Design review of a minibinder against a GIY-YIG domain-containing protein

The surface covered by the binder combined one side of a target helix, two strand positions and loops bearing both lysines and hydrophobic side chains. The target was a GIY-YIG domain-containing protein from the Terrabacteria group, and the binder was a 69-residue helical miniprotein. All structures were computer models, and all binding effects were predicted from them rather than measured.

Target sequence: MIKLNDLLNLTEEQAAKTKIRFNMNNGHDDPIELYQDNREIINKQWFYWKEGNKSLFQVGQIAICLVRMLKNKDQWLLTTIDTVSKDLNVDKKGIGYEGTPIKEYEKYFGRVIVKFHNEHEQLVRWLNNLKSDLEVSQILPDTFRDDSFPGYDNVKLSYSDLKRIVKNSYNDWIAALSNQKAVYLITDTNTGKLYVGSATSKDEMLLKRWKDYLETGHGGNEKLIKLVEAEGIEYIEKYFQYSILENYNAEVDDDFVRGRESWWKDVLKSKKFGYNDN

Starting binder: MKKSSYEKFGKFTPAQYPLLDAIDEGIEALDAFIVASGKDNSRDARWLRRKAYSIIFELSELRIAVLKS

In silico complex, binder last:
């Protein structure tokens, strides 16, 4: 059983000046839902937020930010470990402090899940009072994100979403995309232009085809090659969206899938008004 | 009329003292609404609390800008 300080190796002197803040839904927003898009807002509206004149931190203390997970109330994401660098001397509701992340611990930010059952009303606690109860439940291979596979009908990925899923090899996504043939849709969200394709490769099927799009931006398609040549891959990275029109088990005939691809090209007019070749 | 609670710091311009006081009063009033309306789960009440909280955050950021100036 690994305790949080077994991982952090804070000295007795450091631990004596370390506080933890437990952060959760504040009646307006849930900080775990904001973590992926705006980590700074968590520090401002939760970690360093004061409800009144009560002092929470002192300059020079070590402060650990824990954010409650959605699916398990006893699990907390470690988002930052700071040295408290400023007390804004505010005795009213609002942002009360600033901190500087401790560089040695940056490798853990967004990756360490702590198990702790919190029954206490007070959410800013001394580390030394909690040492035996703070357990490391998991260390994630990359920064936390709620990237669970949402079902084939609900796939709507930006380029950066797809890149992250493939780079981090999320098991549910890899399994879902590598064992299905599909007719897929690429949307240029800047212009509304569409590209319809199919994936029937026996080696990883849809996953293989979408890896090709990540690598090249264009997947070898003539009109998309011209787009990348004219605008750069940065255009693809900014505007392209990937979704699934139809999915099939691996046993379905490739010609059937290609027939469905042709059907969608005709329905969506992606040859005439989109990026499909005439 | 009322002496600013910030006068003891002595480092703000004459215009900044009433600004800081107005920010604090605004935060307090908006928070009082949030607390008083907290049991009302209607869509309109939740929307108003969310807007009030957003304004409190903006006022807190403005206060920091003055305090750091």
């Amino acid at each position: 059983m690994i305790k949080l300080n077994d991982l952090l190796n804070l000295t007795e002197e450091q631990a004596a000046k370390t506080k933890i803040r437990f952060n959760m839904n504040n009646g307006h927003d849930d900080p775990i839902e904001l973590y992926q898009d705006n980590r700074e807002i968590i520090n401002k509206q939760w970690f360093y937020w004061k409800e009144g004149n009560k002092s929470l931190f002192q300059v020079g203390q070590i402060a650990i930010c824990l954010v409650r997970m959605l699916k398990n109330k006893d699990q907390w994401l470690l988002t930052t470990i700071d040295t408290v660098s400023k007390d804004l001397n505010v005795d009213k509701k609002g942002i009360g402090y600033e901190g500087t992340p401790i560089k040695e611990y940056e490798k853990y930010f967004g990756r360490v899940i702590v198990k702790f059952h919190n029954e206490h009303e007070q959410l800013v606690r001394w580390l030394n009072n909690l040492k035996s109860d703070l357990e490391v439940s998991q260390i994630l291979p990359d920064t936390f994100r709620d990237d669970s596979f949402p079902g084939y009908d609900n796939v709507k990925l930006s380029y950066s979403d797809l890149k992250r899923i493939v780079k981090n090899s999320y098991n549910d996504w890899i399994a879902a995309l590598s064992n299905q043939k599909a007719v897929y849709l690429i949307t240029d969200t800047n212009t509304g232009k569409l590209y319809v394709g199919s994936a029937t490769s026996k080696d990883e099927m849809l996953l293989k085809r979408w890896k090709d799009y990540l690598e090249t931006g264009h997947g070898g398609n003539e009109k998309l090659i011209k787009l990348v040549e004219a605008e750069g891959i940065e255009y693809i990275e900014k505007y392209f969206q990937y979704s699934i029109l139809e999915n099939y088990n691996a046993e379905v005939d490739d010609d059937f899938v290609r027939g469905r691809e042709s059907w969608w090209k005709d329905v969506l007019k992606s040859k005439k008004f989109g990026y499909n070749d005439n | 009329m009322k002496k600013s609670s910030y006068e003891k710091f002595g480092k703000f311009t004459p215009a900044q003292y009433p600004l800081l006081d107005a920010i604090d009063e605004g935060i307090e009033a908006l928070d009082a609404f949030i607390v008083a309306s907290g049991k009302d789960n209607s869509r309109d009440a939740r929307w108003l609390r969310r807007k009030a909280y957003s304004i409190i955050f903006e006022l807190s950021e403005l206060r920091i800008a003055v305090l750091k100036s």

Each design introduced mutations into the parent sequence, meaning the best binder up to that point, and was compared with it.

Predicted engagement of the target by the Asp31Glu variant waned. In the parent sequence, Asp31 of the second helix lay against target Lys93 and formed a salt bridge with it. The variant could not be placed reliably on the target. Glutamate kept the charge, so its extra methylene may have put the carboxylate out of position.

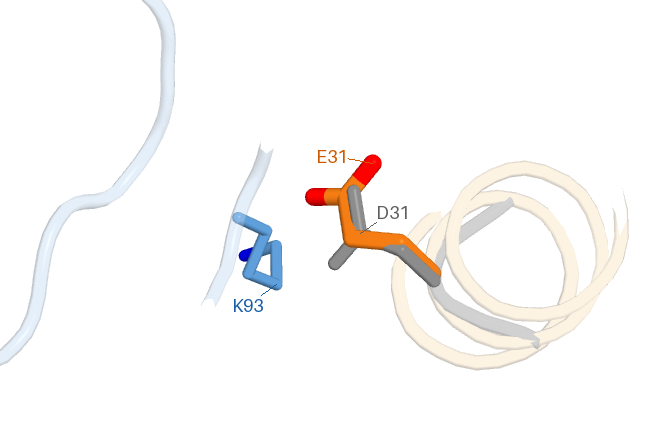
Asp31Glu beside target Lys93, overlaid on the parent's pose, with the old side chain gray, the new one orange and target residues blue. Here and below, any dashes link polar atoms that lie close in one sampled model; a bond that most other predictions lack is treated as absent in the text.

The model suggested that Phe57Leu left affinity far lower than before. Phe57, in the third helix, had nestled among target Ile41, Lys44, Gln45 and Ile95. No dependable binding arrangement emerged with leucine, which was still hydrophobic but probably too small to replace the ring's broad face.

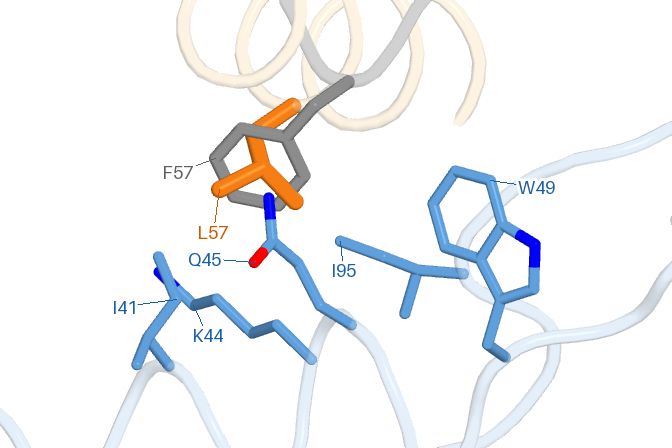
Phe57Leu with target Ile41, Lys44, Gln45, Trp49 and Ile95.

Arg63Ile was evaluated for its predicted effect on binding, and the call was strongly unfavorable. Arg63, further along the third helix, had rested on target Val90 and hydrogen-bonded to the backbone of target Lys93. The variant's position was uncertain, but a short, branched hydrocarbon could offer neither that reach nor that bond.

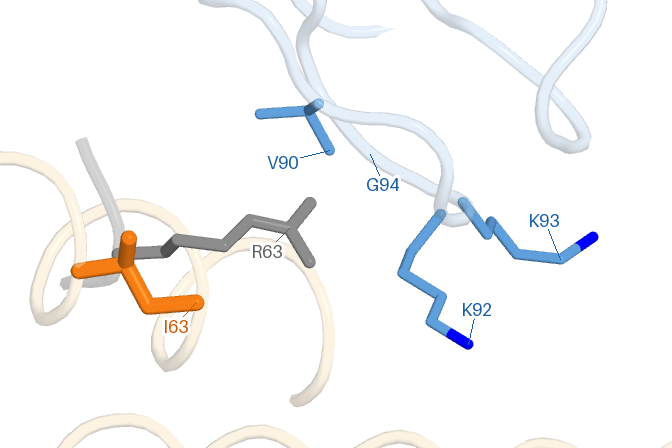
Arg63Ile overlaid on the parent's pose, with target Val90, Lys92, Lys93 and Gly94.

A design combining Asp31Asn, Ala32Arg and Arg63Leu was predicted to bind much more weakly than the parent sequence. It removed the charge facing target Lys93 and the donor to that residue's backbone, while Ala32 had made no consistent contact. With no trustworthy model of the complex, the loss could not be apportioned, though weakening both holds on one lysine was a plausible cause.

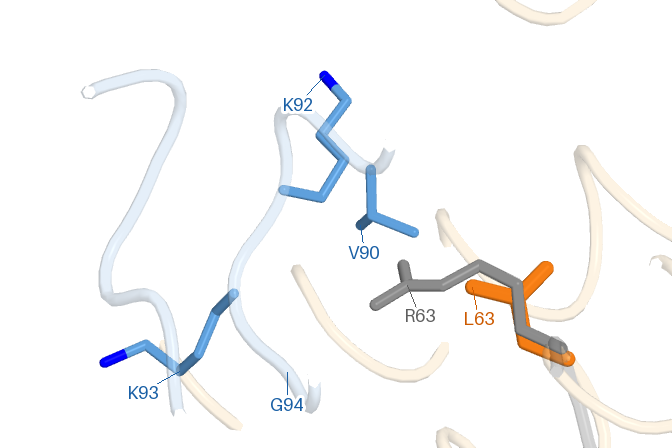
Arg63Leu overlaid on the parent's pose, near target Val90, Lys92, Lys93 and Gly94.

With Phe57Arg, Ser60Ile and Glu61Tyr together, modelled engagement declined. In the third helix, Ser60 had touched target Ile95 and hydrogen-bonded to its backbone, and Glu61 had paired with target Lys44. The new side chains gave up the serine hydroxyl, the negative charge and the ring at position 57. Any of these could have mattered, and the binding geometry remained unresolved.

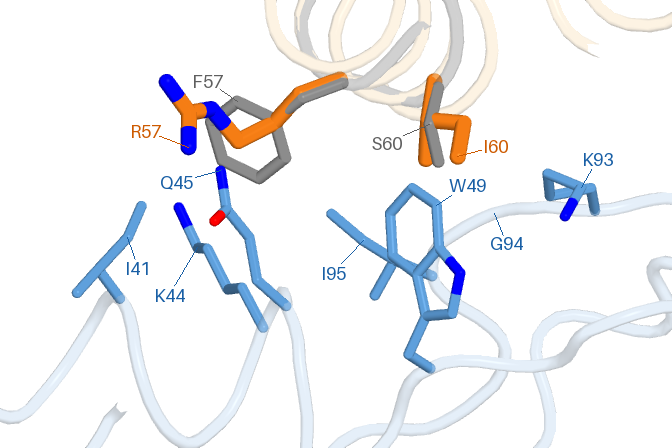
Phe57Arg and Ser60Ile overlaid on the parent's pose, with target residues including Ile41, Lys44, Trp49 and Ile95.

The model put affinity far lower after Glu7Arg, Ile56Lys and Phe57Tyr, and found no convincing placement. Glu7, in the first helix, had lacked a lasting contact, whereas Ile56 had leaned on target Trp49 and Lys93. A new positive charge beside that lysine may have been repelled, and the tyrosine hydroxyl may have crowded the Phe57 site.

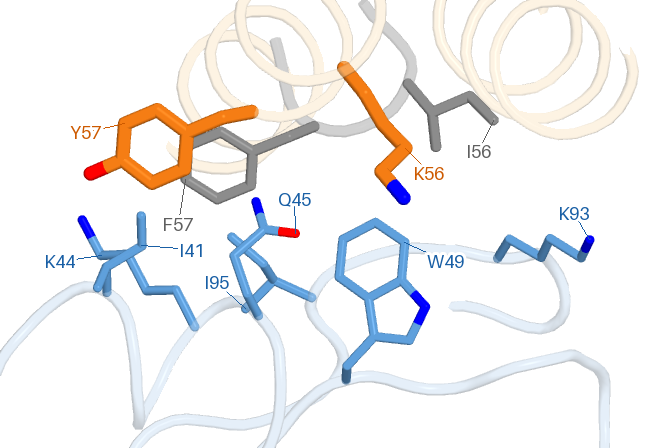
Phe57Tyr and Ile56Lys with target Ile41, Lys44, Gln45, Trp49, Lys93 and Iso95's neighbourhood, including Ile95 itself.

Phe9Leu, Arg63Met and Ala65Glu were assessed together, and the prediction was strongly unfavorable. Of the replaced residues, only Arg63 had consistently touched the target. Methionine was long and flexible but could not donate the hydrogen bond to the target backbone. That fitted the other substitutions at 63, although the complex was poorly defined and the accompanying mutations may have contributed.

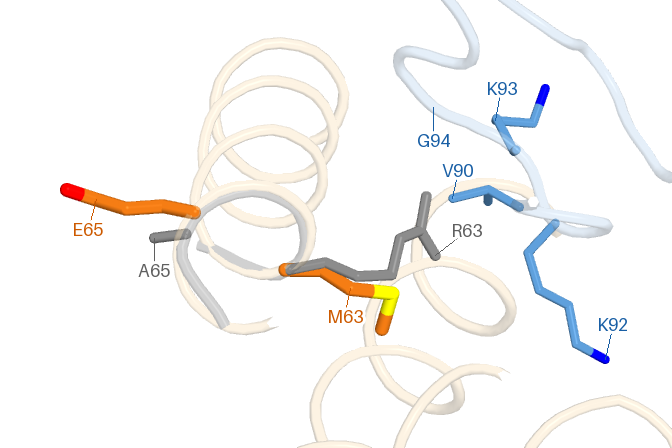
Arg63Met and Ala65Glu overlaid on the parent's pose, with target Val90, Lys92, Lys93 and Gly94.

The Lys68Asn design was expected to bind more strongly than the parent sequence. At the end of the third helix, Lys68 had formed a salt bridge with target Glu98 but also sat close to the positive target Lys86. Asparagine hydrogen-bonded to both strand residues. Its neutral amide, able to donate and accept, apparently suited this mixed pair by relieving the repulsion. The mutation was carried forward.

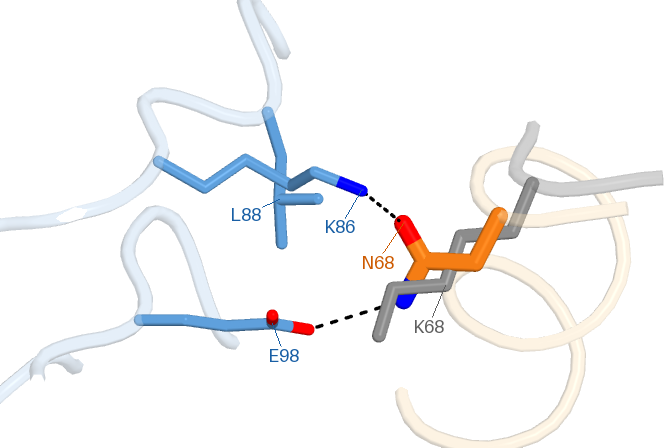
Lys68Asn with target Lys86, Leu88 and Glu98.

Predicted engagement by the Lys8Arg, Lys11Arg and Glu28Asp variant intensified. In the first helix, Lys8 had paired with target Asp91, whereas Arg8 hydrogen-bonded to the backbone of target Asn89. Loop position 11 made no steady contact before or after. In the second helix, Asp28 gained packing and a salt bridge with target Lys92, which Glu28 had lacked. Either new interaction could have helped, and all three mutations joined the parent sequence.

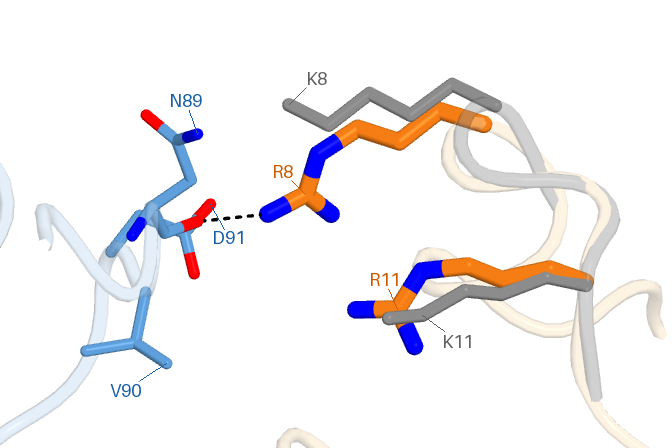
Lys8Arg and Lys11Arg with target Asn89, Val90 and Asp91.

The model suggested that Asp28Tyr, Tyr53Thr and Ser60Met left affinity far below the parent's. Tyr53, in the third helix, had hydrogen-bonded to target Asn26 and lain against target His28, contacts that threonine was probably too short to keep. Methionine added bulk where Ser60 now fitted against target Trp49 and Ile95, and Tyr28 gave up the charge facing target Lys92. No reliable complex was available to distinguish these effects.

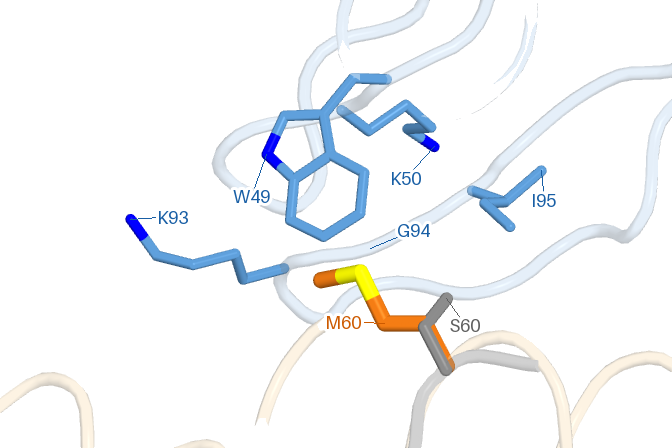
Ser60Met overlaid on the parent's pose, with target Trp49, Lys50, Lys93, Gly94 and Ile95.

For Phe9Tyr, the computed verdict on binding was unfavorable. Phe9, in the first helix, had come to rest against target Asn89. Tyrosine kept that contact and added a hydrogen bond to the same residue's backbone, but binder Arg8 lost its own bond there. The hydroxyl seemed to have displaced a more useful interaction.

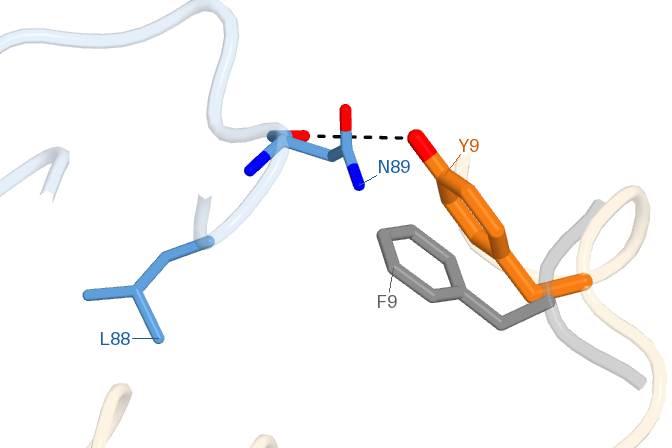
Phe9Tyr with target Leu88 and Asn89.

A binder carrying Tyr53Gln, Ile56Phe and Phe57Arg was predicted to bind far more weakly than the parent sequence, and its placement was doubtful. Flexible polar chains replaced the rings facing target His28 and Ile41, while a larger residue took the spot beside target Trp49. Disrupted packing along the third helix was a likely explanation, though no single mutation could be blamed.

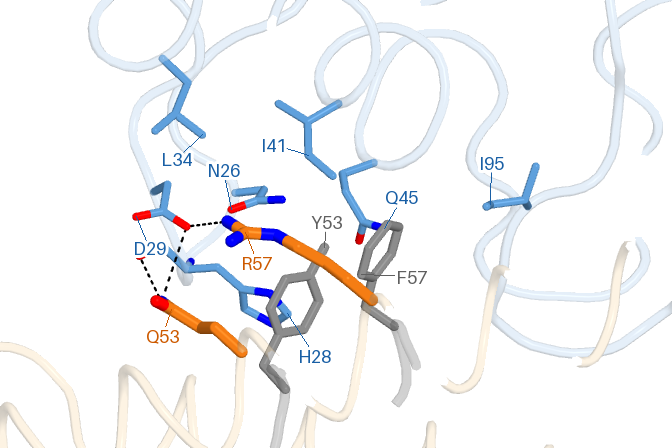
Phe57Arg and Tyr53Gln with target residues including Asn26, His28, Ile41, Gln45 and Ile95.

Modelled engagement by the Asp28Glu variant persisted essentially unchanged, and the parent sequence kept Asp28. Restoring glutamate removed the packing and salt bridge with target Lys92 at little apparent cost. This implied that the earlier three-mutation gain owed more to the arginines, most plausibly Arg8, which touched the target.

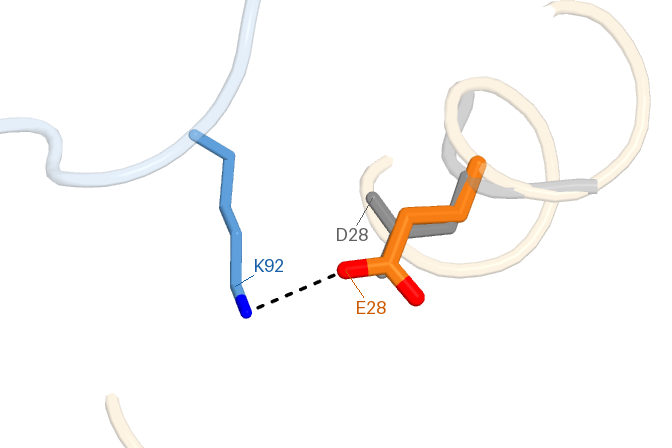
Asp28Glu with target Lys92.

According to the model, Ile64Val left affinity higher than before, and it was adopted. Both side chains sat in the third helix against target Leu88 and Ile95, so the contacts did not explain the gain. Valine, one carbon smaller, may simply have fitted more comfortably.

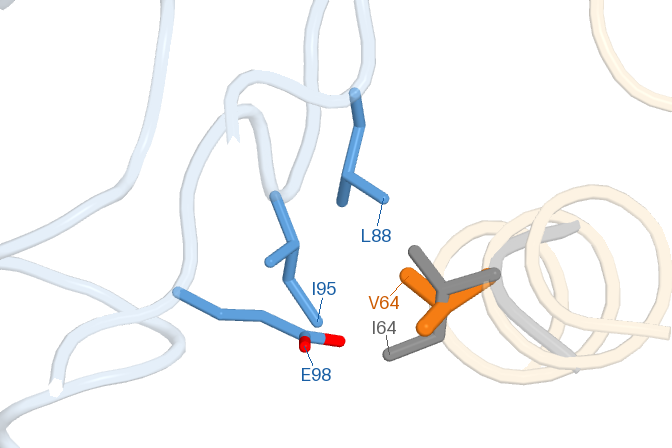
Ile64Val with target Leu88, Ile95 and Glu98.

Asp31Tyr, Tyr53His and Asn68Trp were evaluated jointly, and the predicted effect was strongly unfavorable. Tyr31 still touched target Lys93 but lost the salt bridge. His53 stayed against target His28 without the hydrogen bond to target Asn26. Trp68 lay on target Lys86 in place of the bonds to it and target Glu98. Binder Ile27 also lost contact with target Lys93. Packing alone apparently could not replace the polar interactions.

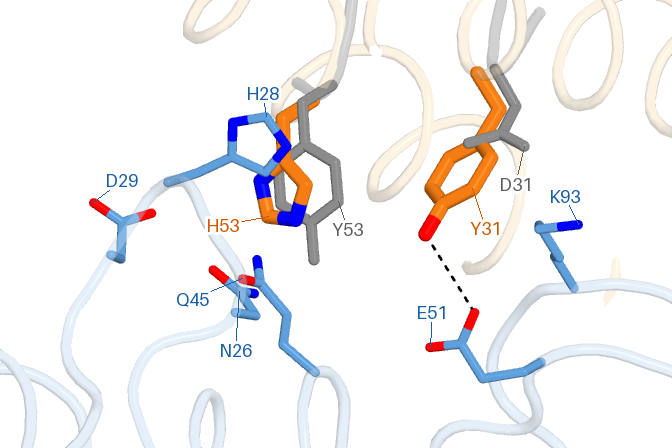
Tyr53His and Asp31Tyr with target residues including Asn26, His28 and Lys93.

The best design carried Lys8Arg, Lys11Arg, Glu28Asp, Ile64Val and Lys68Asn. It was predicted to bind far better than the starting binder, with a confidently modelled interface. In that model, Arg8 also paired with target Asp91, binder Arg50 reached target His28 and Asp29, and binder Leu67 touched target Leu88.

Final binder: MKKSSYERFGRFTPAQYPLLDAIDEGIDALDAFIVASGKDNSRDARWLRRKAYSIIFELSELRVAVLNS

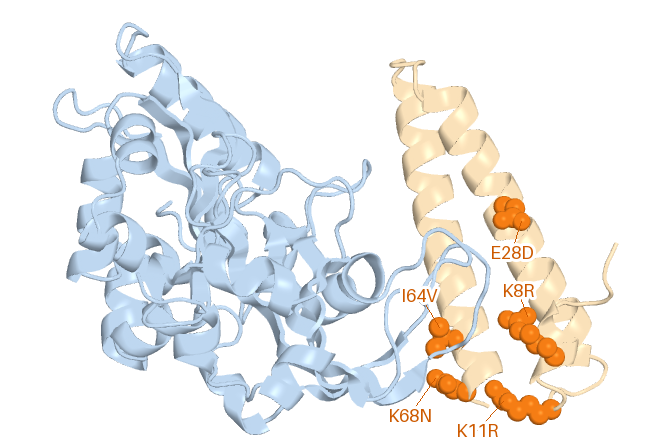
The final complex, with the target pale blue, the binder pale orange and side chains that differ from the start as orange spheres.

Overall, the predictions favored phenylalanine at binder position 57 against target Ile41, Lys44 and Gln45, arginine at 63 for the target Lys93 backbone, and aspartate at 31 for that lysine's charge. They also favored valine at 64 against target Leu88 and Ile95, and a neutral amide at 68 between target Lys86 and Glu98. Evidence from combined mutations supported, less directly, Arg8 near target Asn89 and retaining Tyr53, Ile56, Ser60 and Glu61. Position 28 accepted either acid. The changes to avoid were hydrophobic replacements for Arg63, a smaller side chain at 57, a longer acid at 31, tyrosine at 9, and bulky rings at the expense of hydrogen bonds or salt bridges.